# Editing a nanobody against an ACT domain-containing protein

The target is an ACT domain-containing protein from unclassified Elusimicrobiota, possibly a single domain of it.

Target sequence: MATQKKECYRTSIVFSLKDKVGALLSALKSFKKYRINLTRIVSRPDINKEWEYIFFIEIEGKKDSPNVKKALSELKSNTCSIYVLGTYPLKIV

Starting nanobody, numbered sequentially along the chain: QVQLVETGGGLVQPGGSLRLSCTASGFTVSNYWMTWYRQAPGKQRELVAVILDIDNFPNYTDSVRGRFTISRDNTKNMVYLQMNSLKPEDTAVYYCNVLGYNSWGQGTQVTVSS

The predicted pose of the binder on its target:
Amino acid sequence: MATQKKECYRTSIVFSLKDKVGALLSALKSFKKYRINLTRIVSRPDINKEWEYIFFIEIEGKKDSPNVKKALSELKSNTCSIYVLGTYPLKIV
Amino acid sequence: QVQLVETGGGLVQPGGSLRLSCTASGFTVSNYWMTWYRQAPGKQRELVAVILDIDNFPNYTDSVRGRFTISRDNTKNMVYLQMNSLKPEDTAVYYCNVLGYNSWGQGTQVTVSS
């Protein structure tokens, strides 16, 4: 993989979780399982739900690839809500 | 209380451009992830674009990527959606919101037809 252009594409996802012990770990475990790298993660508390946080993540890969589809399916089952924004290329310099 | 007022919609020919504006009150837009959604007749409301509070990082759904640009003006507490290369499929009521918030403004109608 070091000699191959690794992941010209990124996929962005927004999801929400309850604010409890282990929630983020449980939500993200599918990415480790399917060997998908995260390139960005940020969070904010929900504006009107004091016990929920909203996360934005960027992962390597296309949303329609087999591994990413499986990871997102498992992520969905561990989240209160989820939006998969889409896949876009990155310019590699 | 949180209020969001969308303006700038209208009738435009395919290939045309529109700029939508969102005036926010009751909160500071720079502290939140701001979004645009749209809802076409008979369809569910769908997320179109988001801009994060850190670094004004924008992101888009695939259907609008490269054509739409979300931005904000923190001094005016406003959010914008620049829509270029408009298609009939973009016809919808467009809504601005804070990501995760369940209350909606009136929206602004965008109609793309020849």
């Amino acid at each position: 993989m070091a000699t191959q252009k690794k992941e010209c594409y990124r996929t962005s996802i927004v999801f929400s979780l309850k604010d409890k012990v282990g929630a983020l770990l449980s939500a993200l475990k599918s990415f480790k399982k399917y060997r998908i790298n995260l390139t960005r993660i940020v969070s904010r508390p929900d504006i009107n739900k004091e016990w929920e946080y909203i996360f934005f993540i960027e992962i390597e890969g296309k949303k329609d690839s087999p591994n990413v589809k499986k990871a997102l399916s498992e992520l969905k089952s561990n989240t209160c809500s989820i939006y998969v924004l889409g896949t876009y290329p990155l310019k590699i310099v | 209380q949180v209020q969001l007022v969308e303006t700038g919609g209208g009738l435009v020919q395919p290939g045309g451009s529109l700029r939508l504006s969102c005036t926010a009150s009751g909160f500071t837009v720079s502290n939140y992830w701001m979004t645009w959604y749209r809802q076409a007749p008979g369809k569910q409301r769908e997320l179109v674009a988001v801009i994060l509070d850190i670094d004004n990082f924008p992101n888009y759904t695939d259907s609008v990527r490269g054509r739409f640009t979300i931005s904000r003006d923190n001094t005016k507490n406003m959010v914008y959606l620049q829509m270029n290369s408009l298609k009939p499929e973009d016809t919808a009521v467009y809504y601005c919101n804070v990501l995760g918030y369940n209350s909606w403004g009136q929206g602004t109608q965008v109609t793309v037809s020849s």

All structures here come from modelling, and every effect on binding is predicted from them rather than measured.

## 1. Tyr32Thr and Ile54Pro

The binder's Tyr32, in CDR1, rests against target Ile47, while its Ile54, in CDR2, has no lasting contact. Editing both is predicted to be harmless, and the starting design remains the baseline. Neither new residue holds on to the target, so the Tyr32 contact appears dispensable.

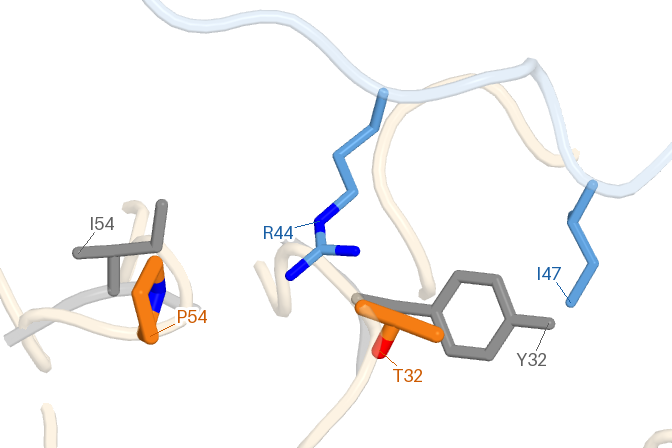
Tyr32Thr and Ile54Pro near target Arg44 and Ile47, with old side chains gray, new ones orange and target residues blue. Dashes in these pictures mark polar contacts in a single prediction; only those that persist from model to model count as bonds in the text.

## 2. Trp33Phe and Asp53Pro

Trp33 in CDR1 covers target Val42, Ser43, Arg44, Ile54, Phe55 and Phe56, and Asp53 in CDR2 forms a salt bridge with Arg44. The mutant is a better predicted binder and becomes the baseline.

Phe33 retains that patch except Phe55, and Pro53 lies against Val42 and Arg44. Elsewhere, binder Phe27 reaches target Ile47 and binder Asp55 pairs with Arg40. A smaller ring and a stiffer loop may fit these strands better, though neither edit is isolated.

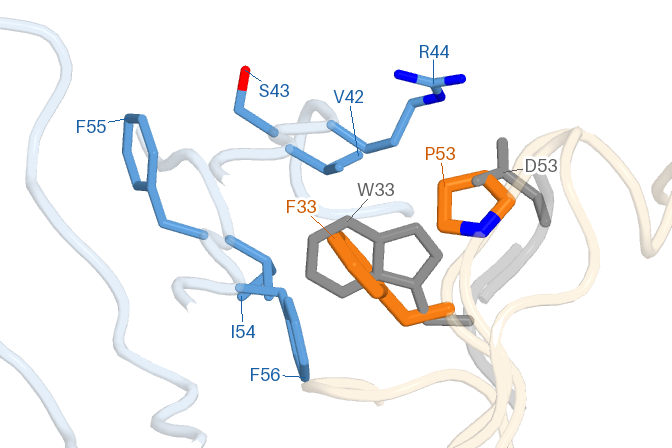
Trp33Phe and Asp53Pro with target Val42, Arg44, Ile54 and Phe56.

## 3. Phe33Met, Leu52Lys and Leu99Arg

Phe33 occupies the patch just described, Leu52 in CDR2 meets target Val42 and Phe56, and Leu99 in CDR3 meets target Val14 and Ile54. Together the edits are predicted to be very harmful. No reliable binding arrangement emerges, plausibly because burying charges against nonpolar side chains is costly.

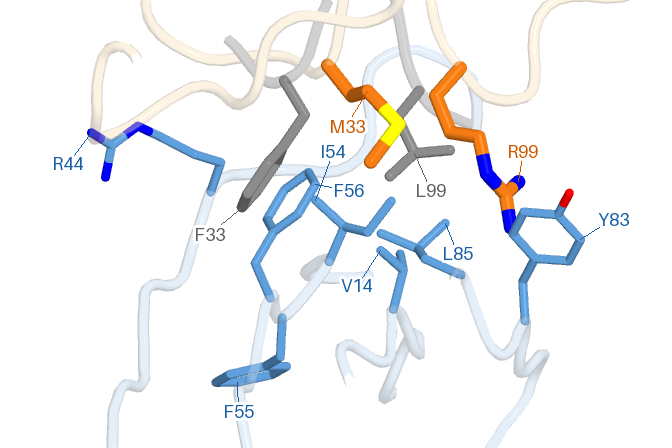
Phe33Met and Leu99Arg with target Val14, Ile54 and Phe56.

## 4. Leu52Asp and Val98Leu

Leu52 sits on target Val42 and Phe56, and Val98 in CDR3 touches target Ile47. This mutant is a far poorer predicted binder, and its position on the target is uncertain. A carboxylate on a hydrophobic patch is the likelier culprit, although the longer Leu98 could contribute.

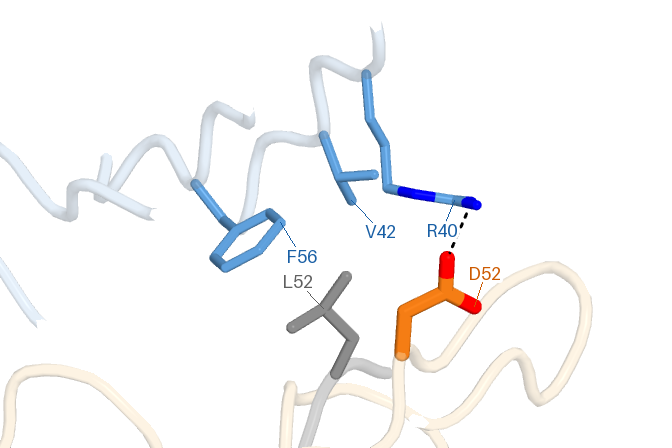
Leu52Asp with target Arg40, Val42 and Phe56.

## 5. Val50Ser, Phe57Leu and Asn59Phe

All three positions are in CDR2. Val50 grazes target Phe56 and Leu85, Phe57 leans on Arg40 and Phe56, and Asn59 hydrogen-bonds to Ser12 and Tyr88 while touching Phe56 and Leu85.

The combination is predicted to be strongly harmful, and modelling finds no dependable complex. Phenylalanine cannot reproduce the asparagine's hydrogen bonds, which may be part of the reason.

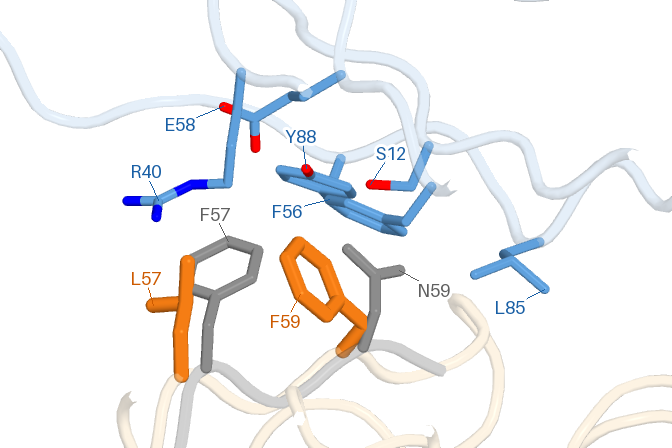
Asn59Phe and Phe57Leu with target Ser12, Arg40, Phe56 and Tyr88.

## 6. Phe27Arg and Leu52Tyr

Phe27 in CDR1 touches target Ile47, and Leu52 touches Val42 and Phe56. The result is a much poorer predicted binder.

Arg27 still reaches Ile47, Tyr52 adds Arg40, and binder Val50 settles onto Phe56. However, Pro53 leaves Val42, Phe57 leaves Phe56, and Asn59 loses its bond to Tyr88. The bulky tyrosine may displace its CDR2 neighbors.

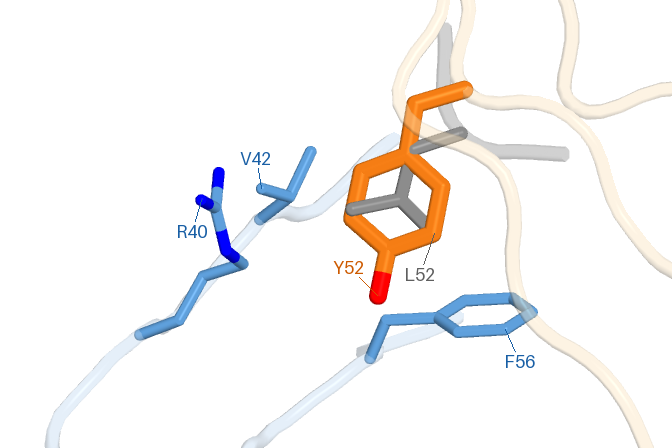
Leu52Tyr with target Arg40, Val42 and Phe56.

## 7. Asn59Leu and Leu99Ala

Asn59 hydrogen-bonds to target Ser12 and Tyr88, and Leu99 contacts target Val14 and Ile54. These edits are predicted to be very harmful, leaving no trustworthy model of the complex. Leucine resembles asparagine in size but lacks its amide, so lost hydrogen bonding is a reasonable suspect.

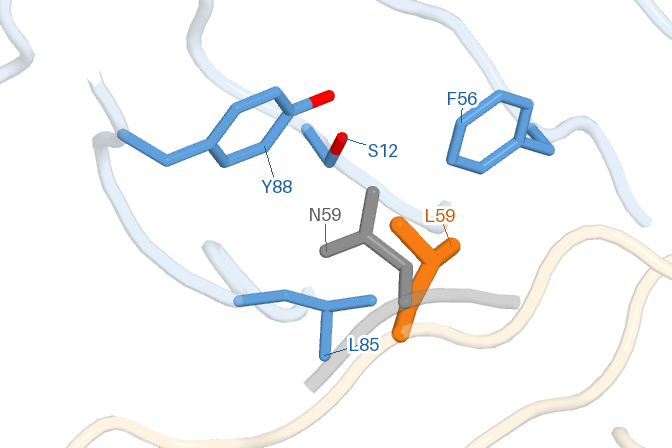
Asn59Leu with target Ser12, Phe56, Leu85 and Tyr88.

## 8. Phe33Met, Leu99Ile and Gly100Ala

Phe33 spans target Val42 to Arg44, Ile54 and Phe56. In CDR3, Leu99 meets target Val14 and Ile54, while Gly100 skims Asp46 and Ile54. The mutant is a poorer predicted binder.

Met33 loses target Arg44 and Ile54, Ile99 keeps only Val14, and Ala100 hardly reaches Ile54. A flexible methionine probably covers this surface less well than a ring, but the edits cannot be separated.

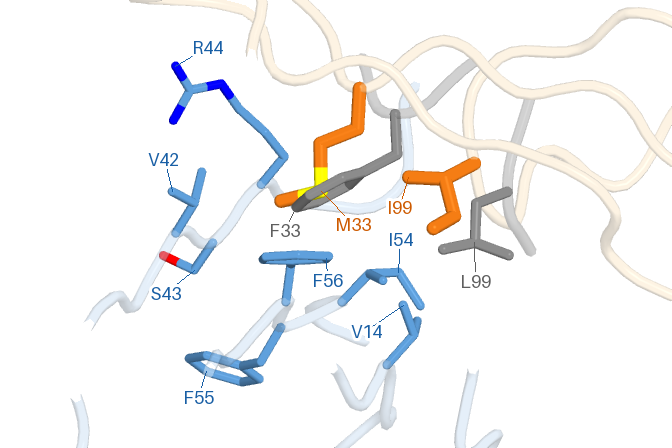
Phe33Met and Leu99Ile with target Val14, Arg44, Ile54 and Phe56.

## 9. Asp55Arg and Leu99Ile

Asp55 in CDR2 forms a salt bridge with target Arg40, and Leu99 lies on target Val14 and Ile54. Changing the pair is predicted to be harmful. Ile99 keeps both partners and adds Tyr83, whereas Arg55 has no stable contact. Repulsion from Arg40 is plausible, though Ile99 may share the blame.

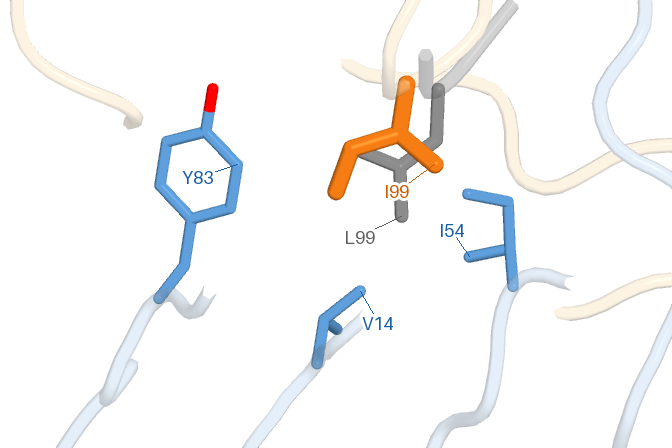
Leu99Ile with target Val14, Ile54 and Tyr83.

## 10. Ile54Asn, Phe57Tyr and Gly100Asn

Binder Ile54 only brushes target Arg44, Phe57 rests on Arg40 and Phe56, and Gly100 skims target Asp46 and Ile54. The edits are predicted to be helpful, and all three enter the baseline.

Asn54 stays peripheral. Tyr57 preserves the ring contacts and hydrogen-bonds to Glu58, while Asn100 lies against target Ile54 and hydrogen-bonds to Ser81. Adding polar bonds without sacrificing packing may explain the joint gain.

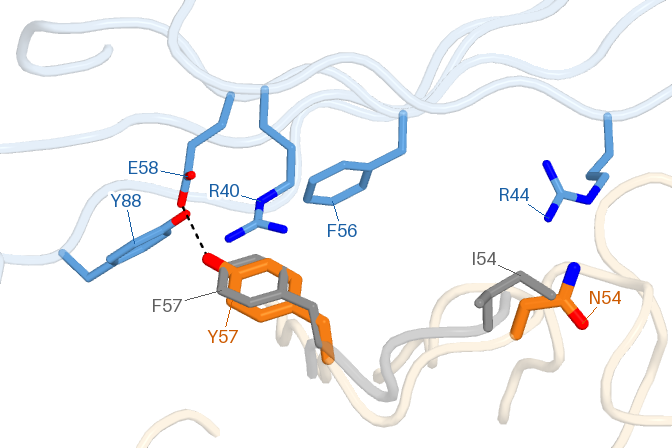
Phe57Tyr and Ile54Asn with target Arg40, Arg44, Phe56 and Glu58.

## 11. Asn31Asp

Asn31 in CDR1 makes only glancing contact with target Arg44. The edit is predicted to be harmless, and the baseline stands. Asp31 forms no salt bridge, apparently being too far from the arginine to profit from its charge.

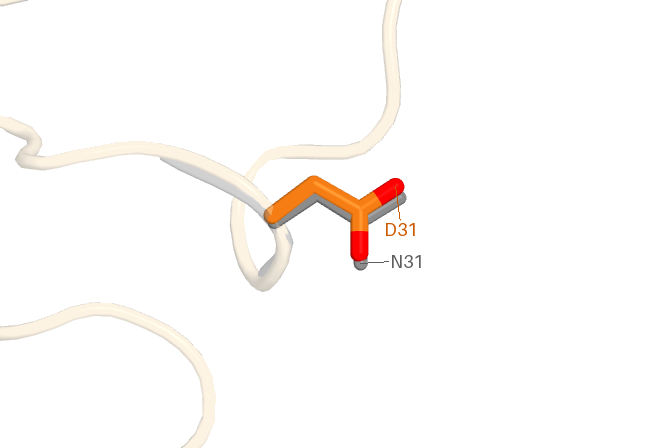
Asn31Asp, with no target residue near enough to draw.

## 12. Phe27Leu and Asn59Met

Phe27 contacts target Ile47, and Asn59 bonds to Ser12 and Tyr88. Replacing them gives a poorer predicted binder. Leu27 scarcely reaches Ile47, and Met59 lies against Phe56, Leu85 and Tyr88 without the hydrogen bonds. Nonpolar contact seems an inadequate substitute at 59, although the shorter Leu27 may also matter.

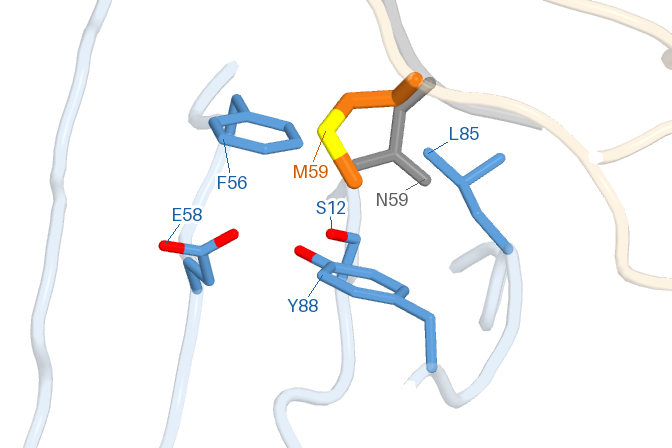
Asn59Met with target Ser12, Phe56, Leu85 and Tyr88.

## 13. Tyr32Asn and Leu99Gly

Tyr32 touches target Ile47, and Leu99 touches target Val14 and Ile54. The edits are predicted to be neutral, so neither is kept.

Both positions lose most of their contact, while binder Val50 gains Phe56 and Asn59 lies closer against Tyr88. These shifts may compensate. Leucine seems inessential at 99, which points toward Asn59Leu as the problem in mutant 7.

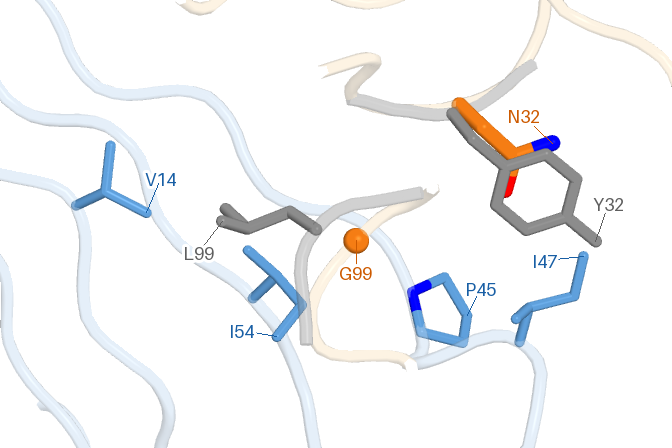
Leu99Gly and Tyr32Asn with target Val14, Ile47 and Ile54.

## 14. Tyr57His and Tyr101Trp

Tyr57 contacts target Arg40 and Phe56 and bonds to Glu58, and Tyr101 in CDR3 touches Ile47 and Asn48. This pair is predicted to be harmful.

Both new rings keep their packing partners, but the Glu58 bond disappears and binder Phe27 leaves Ile47. Histidine may be too short, or tryptophan may crowd the target's loop.

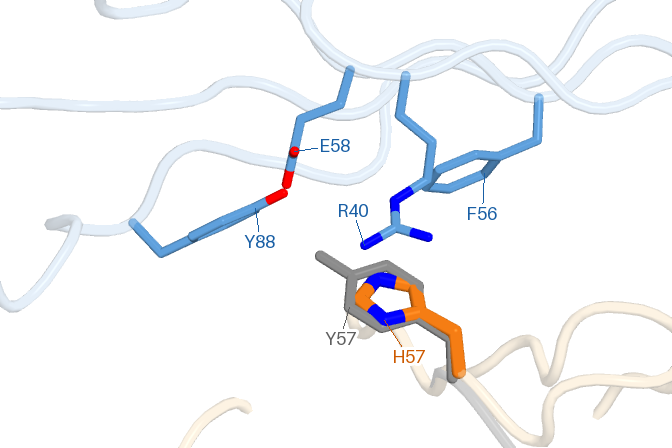
Tyr57His with target Arg40, Phe56 and Glu58.

## 15. Tyr32Ser, Leu52Ala and Asn59Tyr

Tyr32 meets target Ile47, Leu52 meets Val42 and Phe56, and Asn59 bonds to Ser12 and Tyr88. The mutant is a far poorer predicted binder.

Ser32 and Ala52 lose contact. Tyr59 trades the original hydrogen bonds for one to Leu85's backbone, and Asn100 gains a backbone bond with Asn48. In the binder's framework, Thr61 leaves Leu85, and Asp62 loses Gly86 and its salt bridge with Lys63. A gap at 52 and excess bulk at 59 are likely causes.

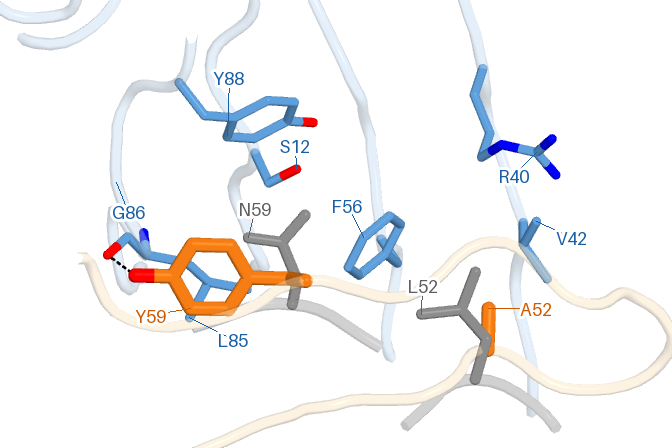
Asn59Tyr and Leu52Ala with target Ser12, Val42, Phe56 and Tyr88.

## 16. Asp55Glu

In the current baseline, Asp55 only just reaches target Arg40. Lengthening it is predicted to be harmless, and the baseline is unchanged. Glu55 makes the salt bridge and binder Leu99 picks up Tyr83, yet no gain follows, perhaps because water competes for this ion pair.

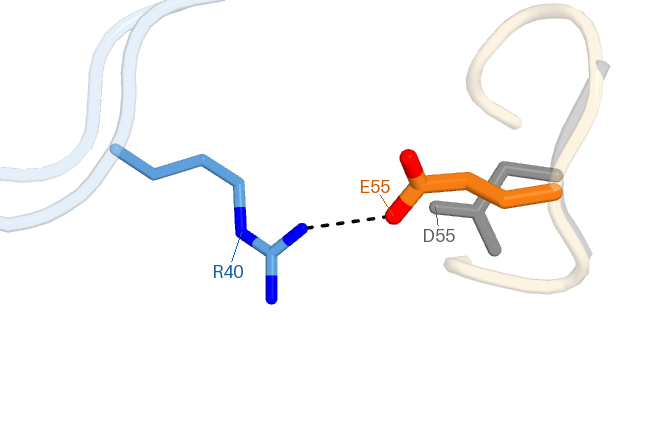
Asp55Glu with target Arg40.

## 17. Leu99Phe

Leu99 rests on target Val14 and Ile54. This single edit is predicted to be helpful and joins the baseline.

Phe99 keeps both contacts and extends to Phe15 and Tyr83, while neighboring Asn100 gains hydrogen bonds to target Asp46 and Glu52. The ring probably fills hydrophobic space that leucine leaves open and may help position CDR3.

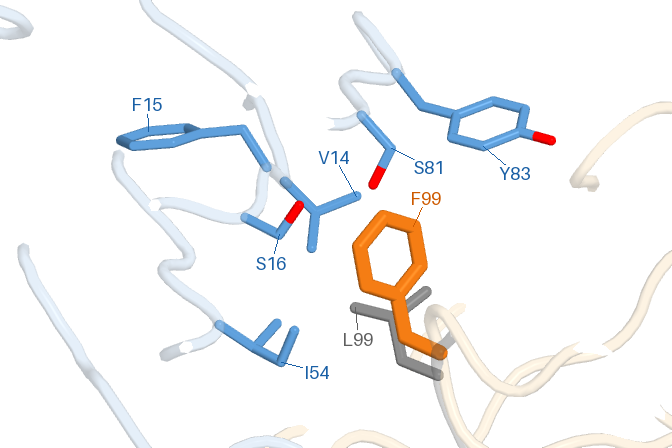
Leu99Phe with target Val14, Phe15, Ile54 and Tyr83.

## 18. Phe27Tyr, Asn31Tyr and Asn59Asp

Phe27 touches target Ile47, Asn31 brushes Arg44, and Asn59 bonds to Ser12 and Tyr88. Together the edits make a poorer predicted binder.

Tyr27 keeps Ile47, and Tyr31 gains packing with Arg44 and Pro45 and a backbone bond with Arg44. Asp59 retains Ser12 but loses the Tyr88 bond, and Asn100 loses Glu52. Those losses, plus a charge beside Phe56 and Leu85, may outweigh the additions.

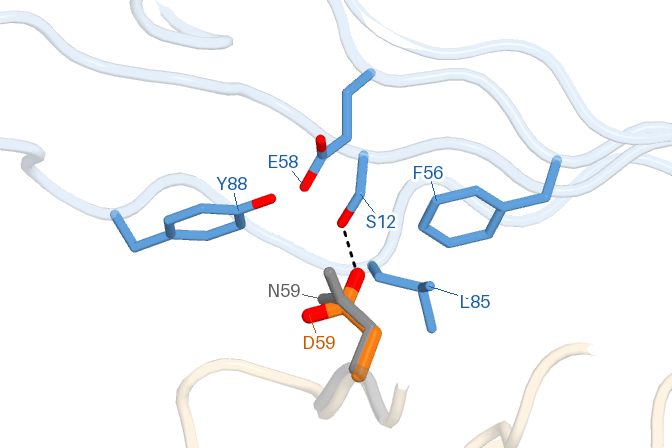
Asn59Asp with target Ser12, Phe56, Leu85 and Tyr88.

## 19. Asn31His

Asn31 lies at the fringe of target Arg44. Histidine here is predicted to be neutral and is not adopted. It makes the same faint contact, suggesting that this position contributes little.

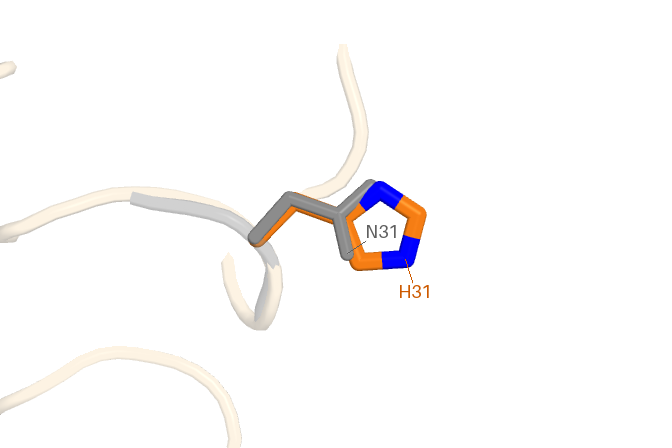
Asn31His, with no target residue within drawing distance.

## The best design

Mutant 17 is the best overall, carrying Trp33Phe, Asp53Pro, Ile54Asn, Phe57Tyr, Leu99Phe and Gly100Asn. It is a far better predicted binder than the starting design, with moderate confidence in the modelled interface.

Final sequence: QVQLVETGGGLVQPGGSLRLSCTASGFTVSNYFMTWYRQAPGKQRELVAVILPNDNYPNYTDSVRGRFTISRDNTKNMVYLQMNSLKPEDTAVYYCNVFNYNSWGQGTQVTVSS

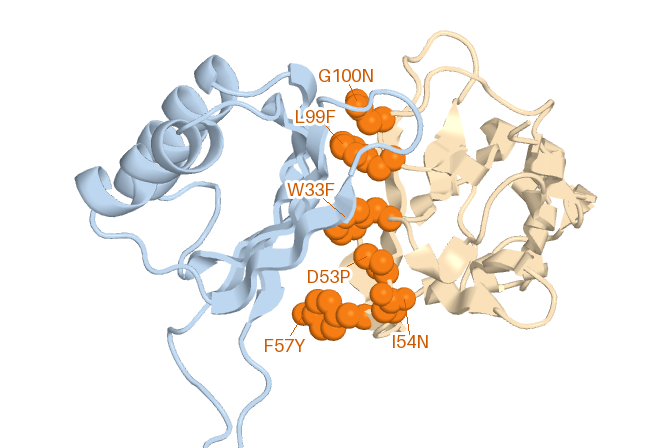
The final complex, with the target pale blue, the binder pale orange and side chains that differ from the start as orange spheres.

## What this target wants

The predictions favor close nonpolar cover of the target's strands: binder Phe33, Leu52 and Pro53 over the Val42, Arg44 and Phe56 region, and Phe99 against target Val14, Phe15, Ile54 and Tyr83. Only Phe99 shows its benefit as a lone edit.

Around this core, they favor well-placed polar groups: binder Asn59 for target Ser12 and Tyr88, Tyr57 for Glu58, and Asn100 for Asp46, Glu52 and Ser81. An acidic residue at 55 suits target Arg40. Binder Phe27, Val98 and Tyr101 gather around target Ile47, and unedited framework residues hold Tyr83, Leu85, Tyr88 and Lys63. Binder positions 31, 32 and 54 appear more forgiving.

The predictions argue against charged, much larger or much smaller residues at 52, methionine at 33, a positive charge at 55, and replacing Asn59. Every mutant altered at 52 or 59 fares worse, although each also carries other edits.